# Reading a minibinder interface, one side chain at a time

The starting design is an 86-residue helical minibinder that rests its third and fourth helices against a patch made mostly of target loops. The target is a dinitrogenase iron-molybdenum cofactor biosynthesis domain-containing protein from Methanomicrobia.

Target sequence: MEASNTTRIAIPSMTEGGLESDICAHFGSCEFFTLVDISNGKPVGVNALSNASPDGVHNCAAPAILLKESGVDVVIVSGIGGRPLVSLTSKGIRVYGGAFGRVSDALQDFSSGALNELSDQGTCNCSHH

Starting binder: SERRELERIAEAVGRAFPGDRELQEALRLFTIAMRERLSLREYQDIWERLQASLARLSDRASPEIGVGHRRLARAMWLKVQAAARQ

This is the structural model for those sequences.
Amino acid sequence: MEASNTTRIAIPSMTEGGLESDICAHFGSCEFFTLVDISNGKPVGVNALSNASPDGVHNCAAPAILLKESGVDVVIVSGIGGRPLVSLTSKGIRVYGGAFGRVSDALQDFSSGALNELSDQGTCNCSHH
Amino acid sequence: SERRELERIAEAVGRAFPGDRELQEALRLFTIAMRERLSLREYQDIWERLQASLARLSDRASPEIGVGHRRLARAMWLKVQAAARQ
């Protein structure tokens, strides 16, 4: 029985090195996202997605559009500004924060329930950067 | 208590690398930050020190120490976030 039960997680990353890449701390300006497909709690696919901006302009909505079009369900970050957070959540993408180290570390902490979902507490449309 | 647990983790991480002076200073500052209200800049400094030690030591840490170290960094990151809202 082959159910479509795969969750696609995106983690902003410093390189295309997959699970061993360092997490990039600046969601909106990272050159890469590591996309990890999780099925039944286990990674079943790892790919890199380029987030390069040719003109160097950082549009906080552009990464959210890219990730939604890539089928991303969950984003894991170190931190994120209010505007990019709203851009993701308005597209149905769930966001978790407080991840540090490598992509593999982020996945371990996520799967163990150590990370907190960002969205509801103290939220408003105000952006504070 | 959460503070007590974080302090035990800090002690365990410190015992794993007893000769690393930069880590020991970061952990001392971490303990102060758990007991006192500090400025945003002070929380950011402590957080950056923990991040730097994570990057330097992660390959030599046991899994349990690695998890604990990241938990300390995350706790300080939460302090930074809370301070930034004020």

All structures and outcomes here are computed rather than measured, with each effect judged by comparing predicted interfaces.

Binder residues W47 and Q51 on helix 3, and A73, R74 and W77 on helix 4, gather around the target's F100. Charged pairs lie nearby: binder D59 meets target R102, binder R70 meets target D105 and D109, and binder R74 also reaches D109. Each trial makes one mutation in the baseline, meaning the best binder so far.

## 1. S58R

Binder S58, on helix 3, only grazes target R102. Is S58R likely to reinforce the interaction?

Yes, the predicted gain is large, and S58R enters the baseline. The arginine forms a salt bridge with target D22 and lies against R102, while binder R74 gains a hydrogen bond to the backbone of target G98. These additions seem to outweigh the cost of bringing two positive charges together.

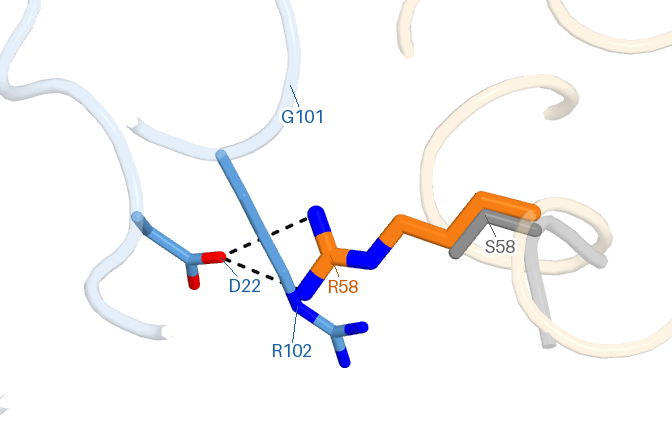
S58R near target D22, G101 and R102, with the old side chain gray, the new one orange and target residues blue. Only one of the repeated predictions is pictured each time, with dashes for its possible hydrogen bonds; the text goes by what most predictions agree on, which may be fewer bonds.

## 2. A73I

On helix 4, A73 now makes only glancing contact with target F100. Does the A73I variant hold on more tightly?

Seemingly not; its modelled grip loosens. Isoleucine does settle against F100, but binder R74 stops packing against target G98. The added bulk may disturb its neighbour.

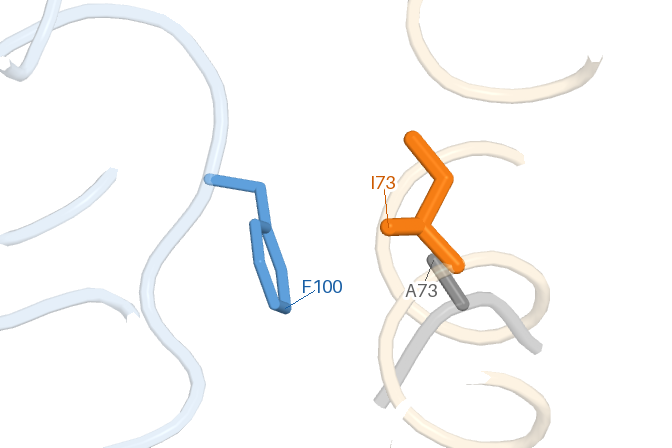
A73I beside target F100.

## 3. R74E

Binder R74 pairs with target D109, hydrogen-bonds to the backbone at G98 and A114, and rests against those two residues, F100 and L115. Is R74E favourable or unfavourable for binding?

Strongly unfavourable, by prediction. No reliable bound arrangement emerges. Glutamate would face a like charge in D109 and could not donate the backbone hydrogen bonds.

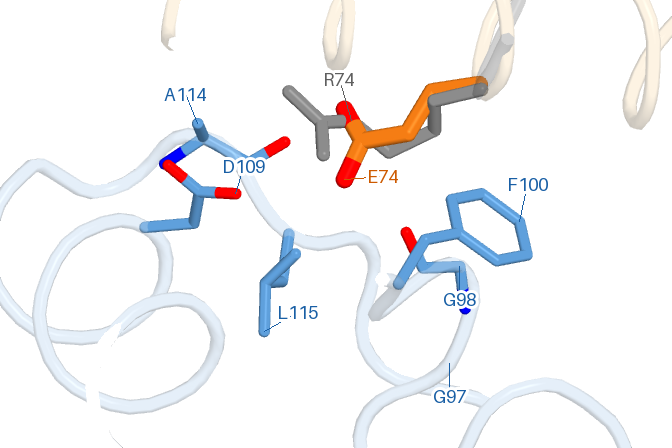
R74E laid onto the baseline pose, near target G98, F100, D109, A114 and L115.

## 4. R74S

Serine puts a small, neutral group in place of the same arginine, with its salt bridge and backbone bonds. If we make R74S, do we lose affinity?

Yes, predicted affinity falls sharply, and the binder's placement is again uncertain. Since a neutral replacement also fails, losing arginine's contacts probably matters even without charge repulsion.

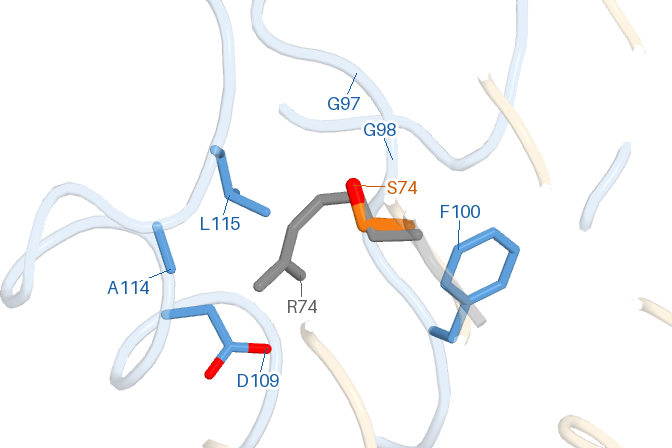
R74S near target G98, F100, D109, A114 and L115.

## 5. W47L

W47, on helix 3, leans on target F100. Is the interaction likely to be reinforced by W47L?

Yes, it is predicted to be much stronger, and W47L joins S58R in the baseline. Leucine keeps the F100 contact, and binder W77 gains a hydrogen bond to the backbone of target S78. A smaller hydrophobic group may let the surrounding side chains seat better.

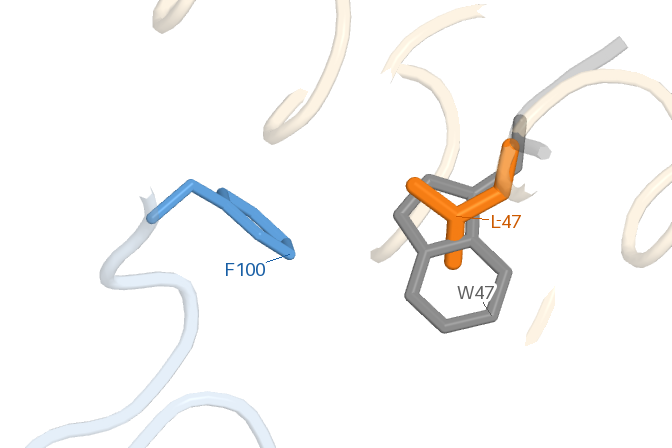
W47L beside target F100.

## 6. R58V

Binder R58 bridges to target D22 and lies along R102. Does the R58V variant grip the target more tightly?

Seemingly not; its predicted hold weakens. Valine still contacts R102, and binder W77 picks up packing against target G79, but the salt bridge is gone. That points to the D22 pairing as part of arginine's value.

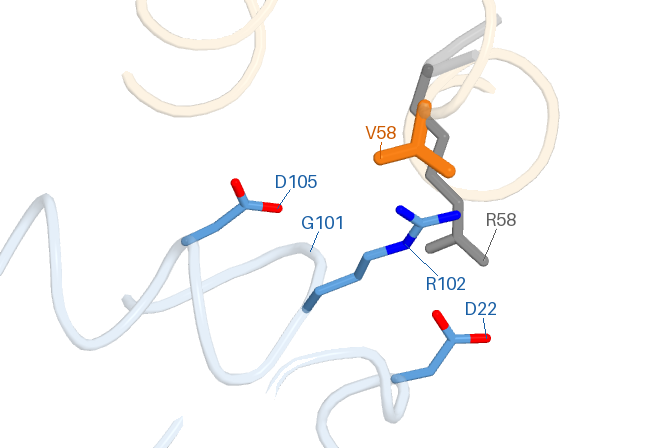
R58V near target D22, G101, R102 and D105.

## 7. R70Y

R70, on helix 4, rests against target D105 and forms salt bridges with both D105 and D109. Is R70Y favourable for binding, or unfavourable?

The prediction is heavily unfavourable, with no trustworthy pose to inspect. Tyrosine offers bulk and a hydroxyl, but it lacks the positive charge that these aspartates probably call for.

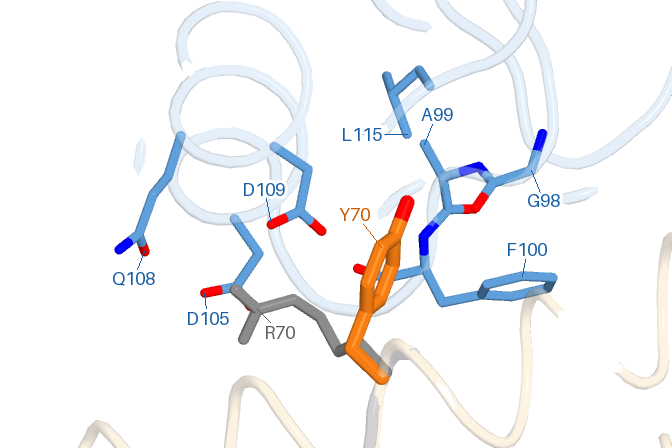
R70Y laid onto the baseline pose, near target F100, D105, Q108 and D109.

## 8. R70G

Glycine removes the side chain that reaches those two target aspartates. Does making R70G cost affinity?

Yes, expected affinity drops steeply, and the binder finds no convincing position. Glycine cannot form the salt bridges, and its flexibility may also destabilize the helix.

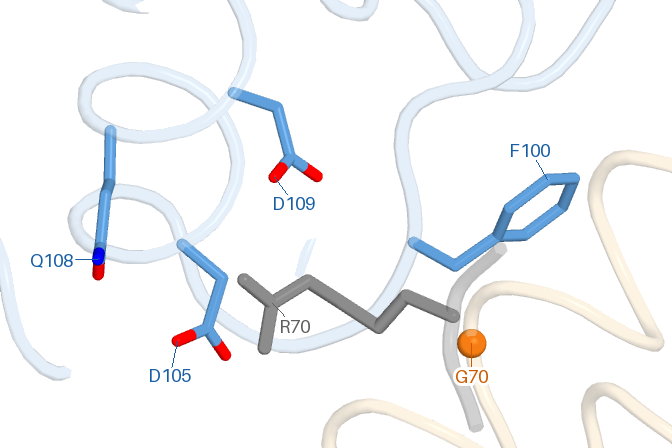
R70G near target F100, D105, Q108 and D109.

## 9. W77V

W77, on helix 4, covers target G97, G98, F100 and L118 and hydrogen-bonds to the S78 backbone. Is W77V likely to strengthen the interaction?

No, it is predicted to undermine it badly. Valine retains only the F100 contact. It cannot donate the hydrogen bond and seems too short to cover the surface that the flat indole ring spans.

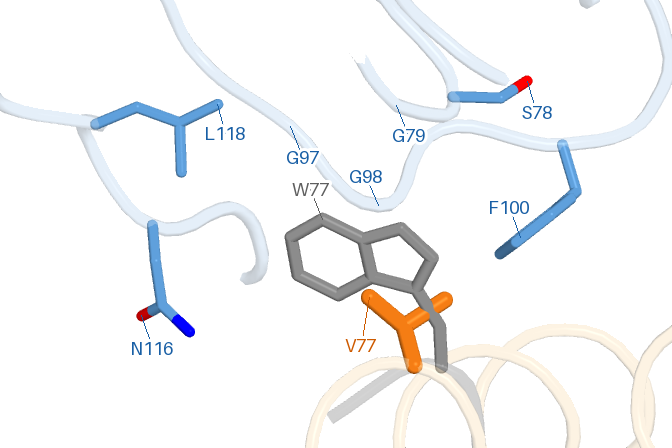
W77V among target S78, G97, G98, F100 and L118.

## 10. A73P

In the current baseline, binder A73 sits against target F100. Does the A73P variant hold the target more firmly?

Seemingly not; its computed grip is far weaker, and no dependable pose appears. Proline lacks the backbone NH that a helix uses for hydrogen bonding, so it may distort the stretch carrying binder R70, R74 and W77.

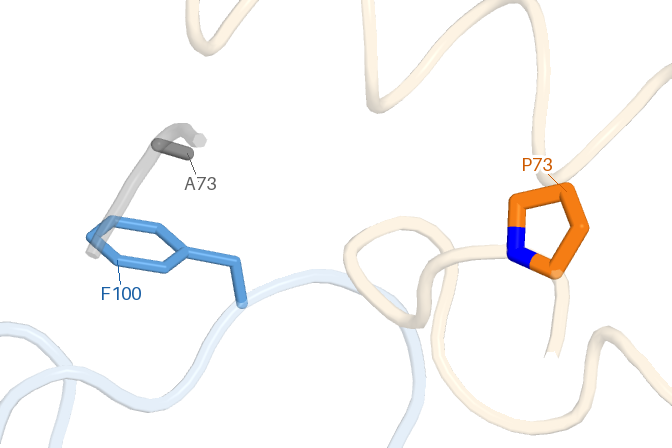
A73P laid onto the baseline pose, beside target F100.

## 11. R70K

Lysine puts a different positive group where binder R70 meets target D105 and D109. Does R70K favour binding or work against it?

It is predicted to work strongly against it, leaving the bound arrangement unresolved. Charge alone appears insufficient. Arginine's broad guanidinium group can donate hydrogen bonds in several directions, which may suit two aspartates better than lysine's compact tip does.

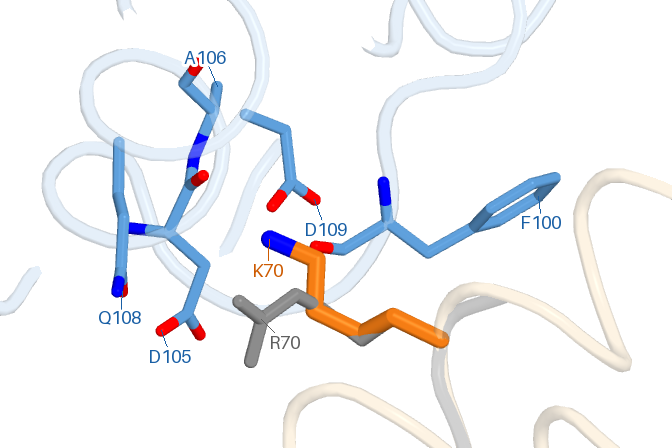
R70K laid onto the baseline pose, near target F100, D105, Q108 and D109.

## 12. G66K

G66, on helix 4, has no consistent contact with the target. If we make G66K, is affinity lost?

No, predicted affinity is about the same, and the baseline keeps its glycine. Lysine finds no lasting partner either, which probably explains the indifference.

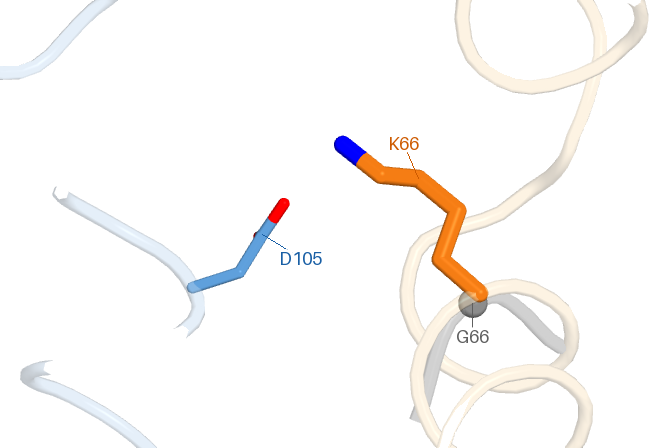
G66K shown with target D105.

## 13. L54Y

L54, on helix 3, just brushes target F100 and G101. Should we expect L54Y to reinforce the interaction?

Yes, it is predicted to be stronger, and L54Y is carried forward with W47L/S58R. Tyrosine lies against G101 and hydrogen-bonds to target D105. Its ring and hydroxyl seem to span a gap that leucine leaves open.

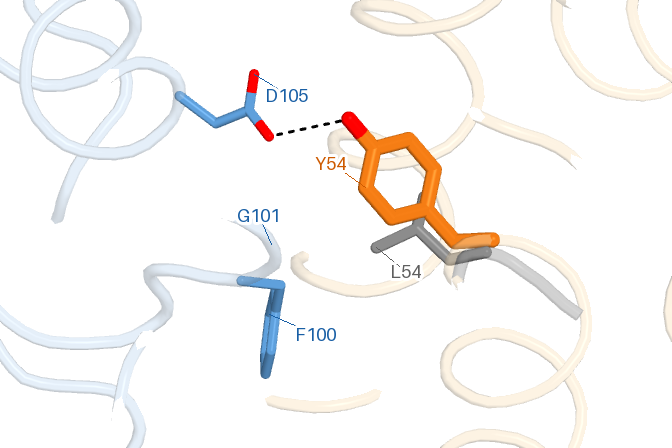
L54Y near target F100, G101 and D105.

## 14. V67L

V67, on helix 4, makes slight contact with target Q108. Does the V67L variant hang on more tightly?

Apparently not; the modelled hold slackens. Leucine touches Q108 just as lightly, so the contacts do not explain the loss.

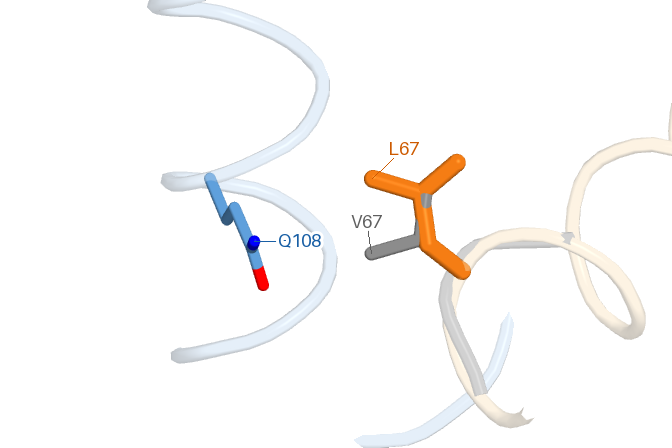
V67L beside target Q108.

## 15. W77Q

Binder W77 still combines broad packing with its bond to the target's S78 backbone. Is W77Q a favourable or an unfavourable mutation?

Unfavourable for predicted binding. Glutamine keeps that bond and adds another to the S78 side chain, but the ring's packing disappears. Binder L47 also loses its packing on target F100, as does binder Y54 on target G101. Extra hydrogen bonding does not seem to repay the lost surface contact.

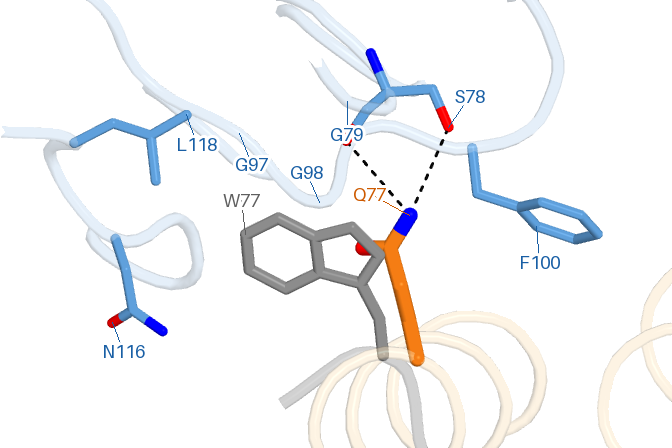
W77Q among target S78, G97, G98, F100 and L118.

## 16. W77H

Histidine offers a smaller ring where binder W77 meets target S78, G97, G98, F100 and L118. Do we give up affinity with W77H?

Yes, computed affinity falls. Histidine preserves the S78 backbone bond and the F100 contact but loses the rest. Like glutamine, it costs less than valine did against an earlier baseline, suggesting that both the hydrogen bond and the ring's breadth contribute.

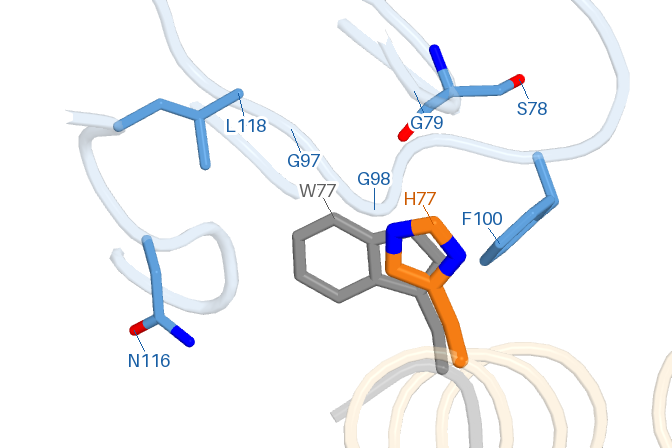
W77H among target S78, G97, G98, F100 and L118.

## 17. R85E

R85, near the end of helix 4, has no regular partner on the target. Is R85E favourable or unfavourable?

Neither; it looks neutral in the prediction, and the baseline retains R85. Glutamate makes no stable contact either, so this position is probably too peripheral for its charge to matter.

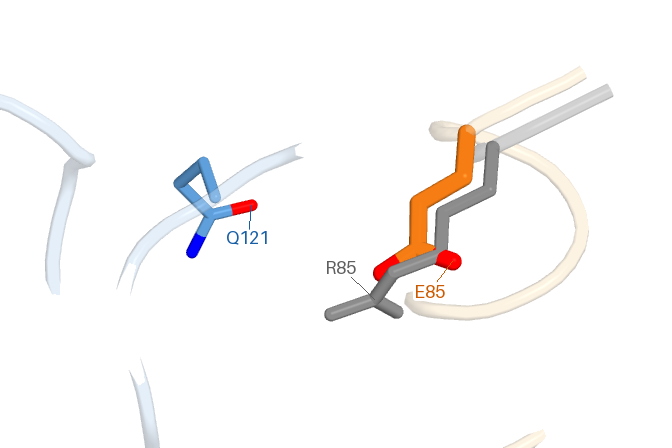
R85E shown with target Q121.

## 18. L78D

L78, on helix 4, only skims target N116. If we make L78D, do we lose affinity?

Yes, the predicted loss is large. Aspartate also only skims N116, so direct contacts offer no explanation. One possibility is that a charged residue with poor helix propensity unsettles the binder next to W77.

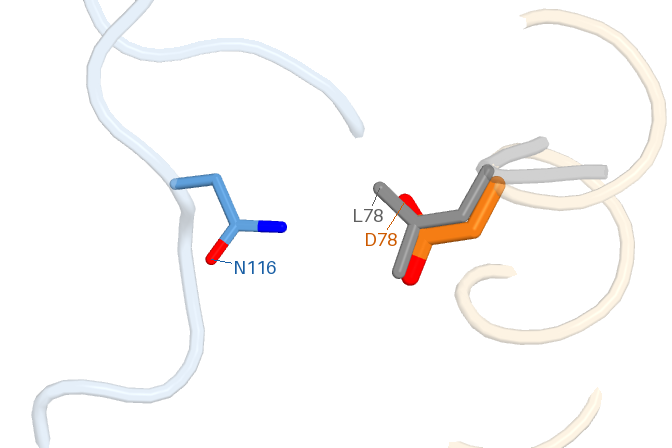
L78D beside target N116.

## The best design and what the target wants

The best design is W47L/L54Y/S58R. It has a confidently modelled interface and is predicted to bind far better than the start.

Final binder: SERRELERIAEAVGRAFPGDRELQEALRLFTIAMRERLSLREYQDILERLQASYARLRDRASPEIGVGHRRLARAMWLKVQAAARQ

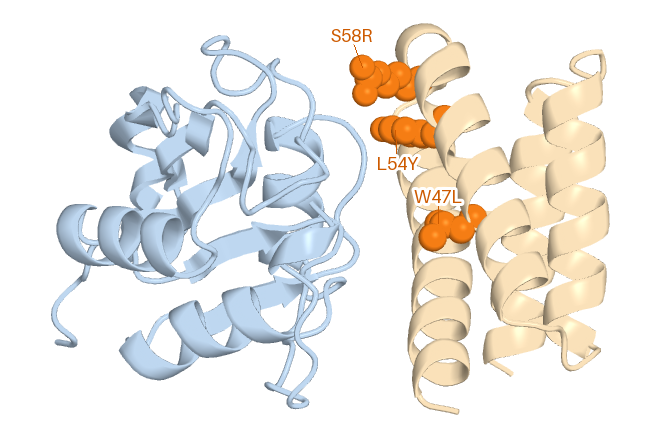
The final complex, with the target pale blue, the binder pale orange and the W47L/L54Y/S58R side chains as orange spheres.

The predictions favour three anchors on the binder's helix 4. Arginine at 70 pairs with target D105 and D109, and even lysine is a poor substitute. Arginine at 74 links target D109 to the backbone at G98 and A114. Tryptophan at 77 supplies both a broad ring over target G97, G98, F100 and L118 and a hydrogen bond to S78.

On helix 3, they favour leucine over tryptophan at 47 against target F100, tyrosine at 54 to reach target D105, and arginine at 58 to pair with target D22. Binder Q51 and D59 keep their contacts, but no trial tests them.

They disfavour replacing any anchor, or exchanging the small A73 for isoleucine or proline. Binder positions 66 and 85 tolerate the charged residues tried, but light contact does not make a position free to change: V67L and especially L78D both weaken predicted binding.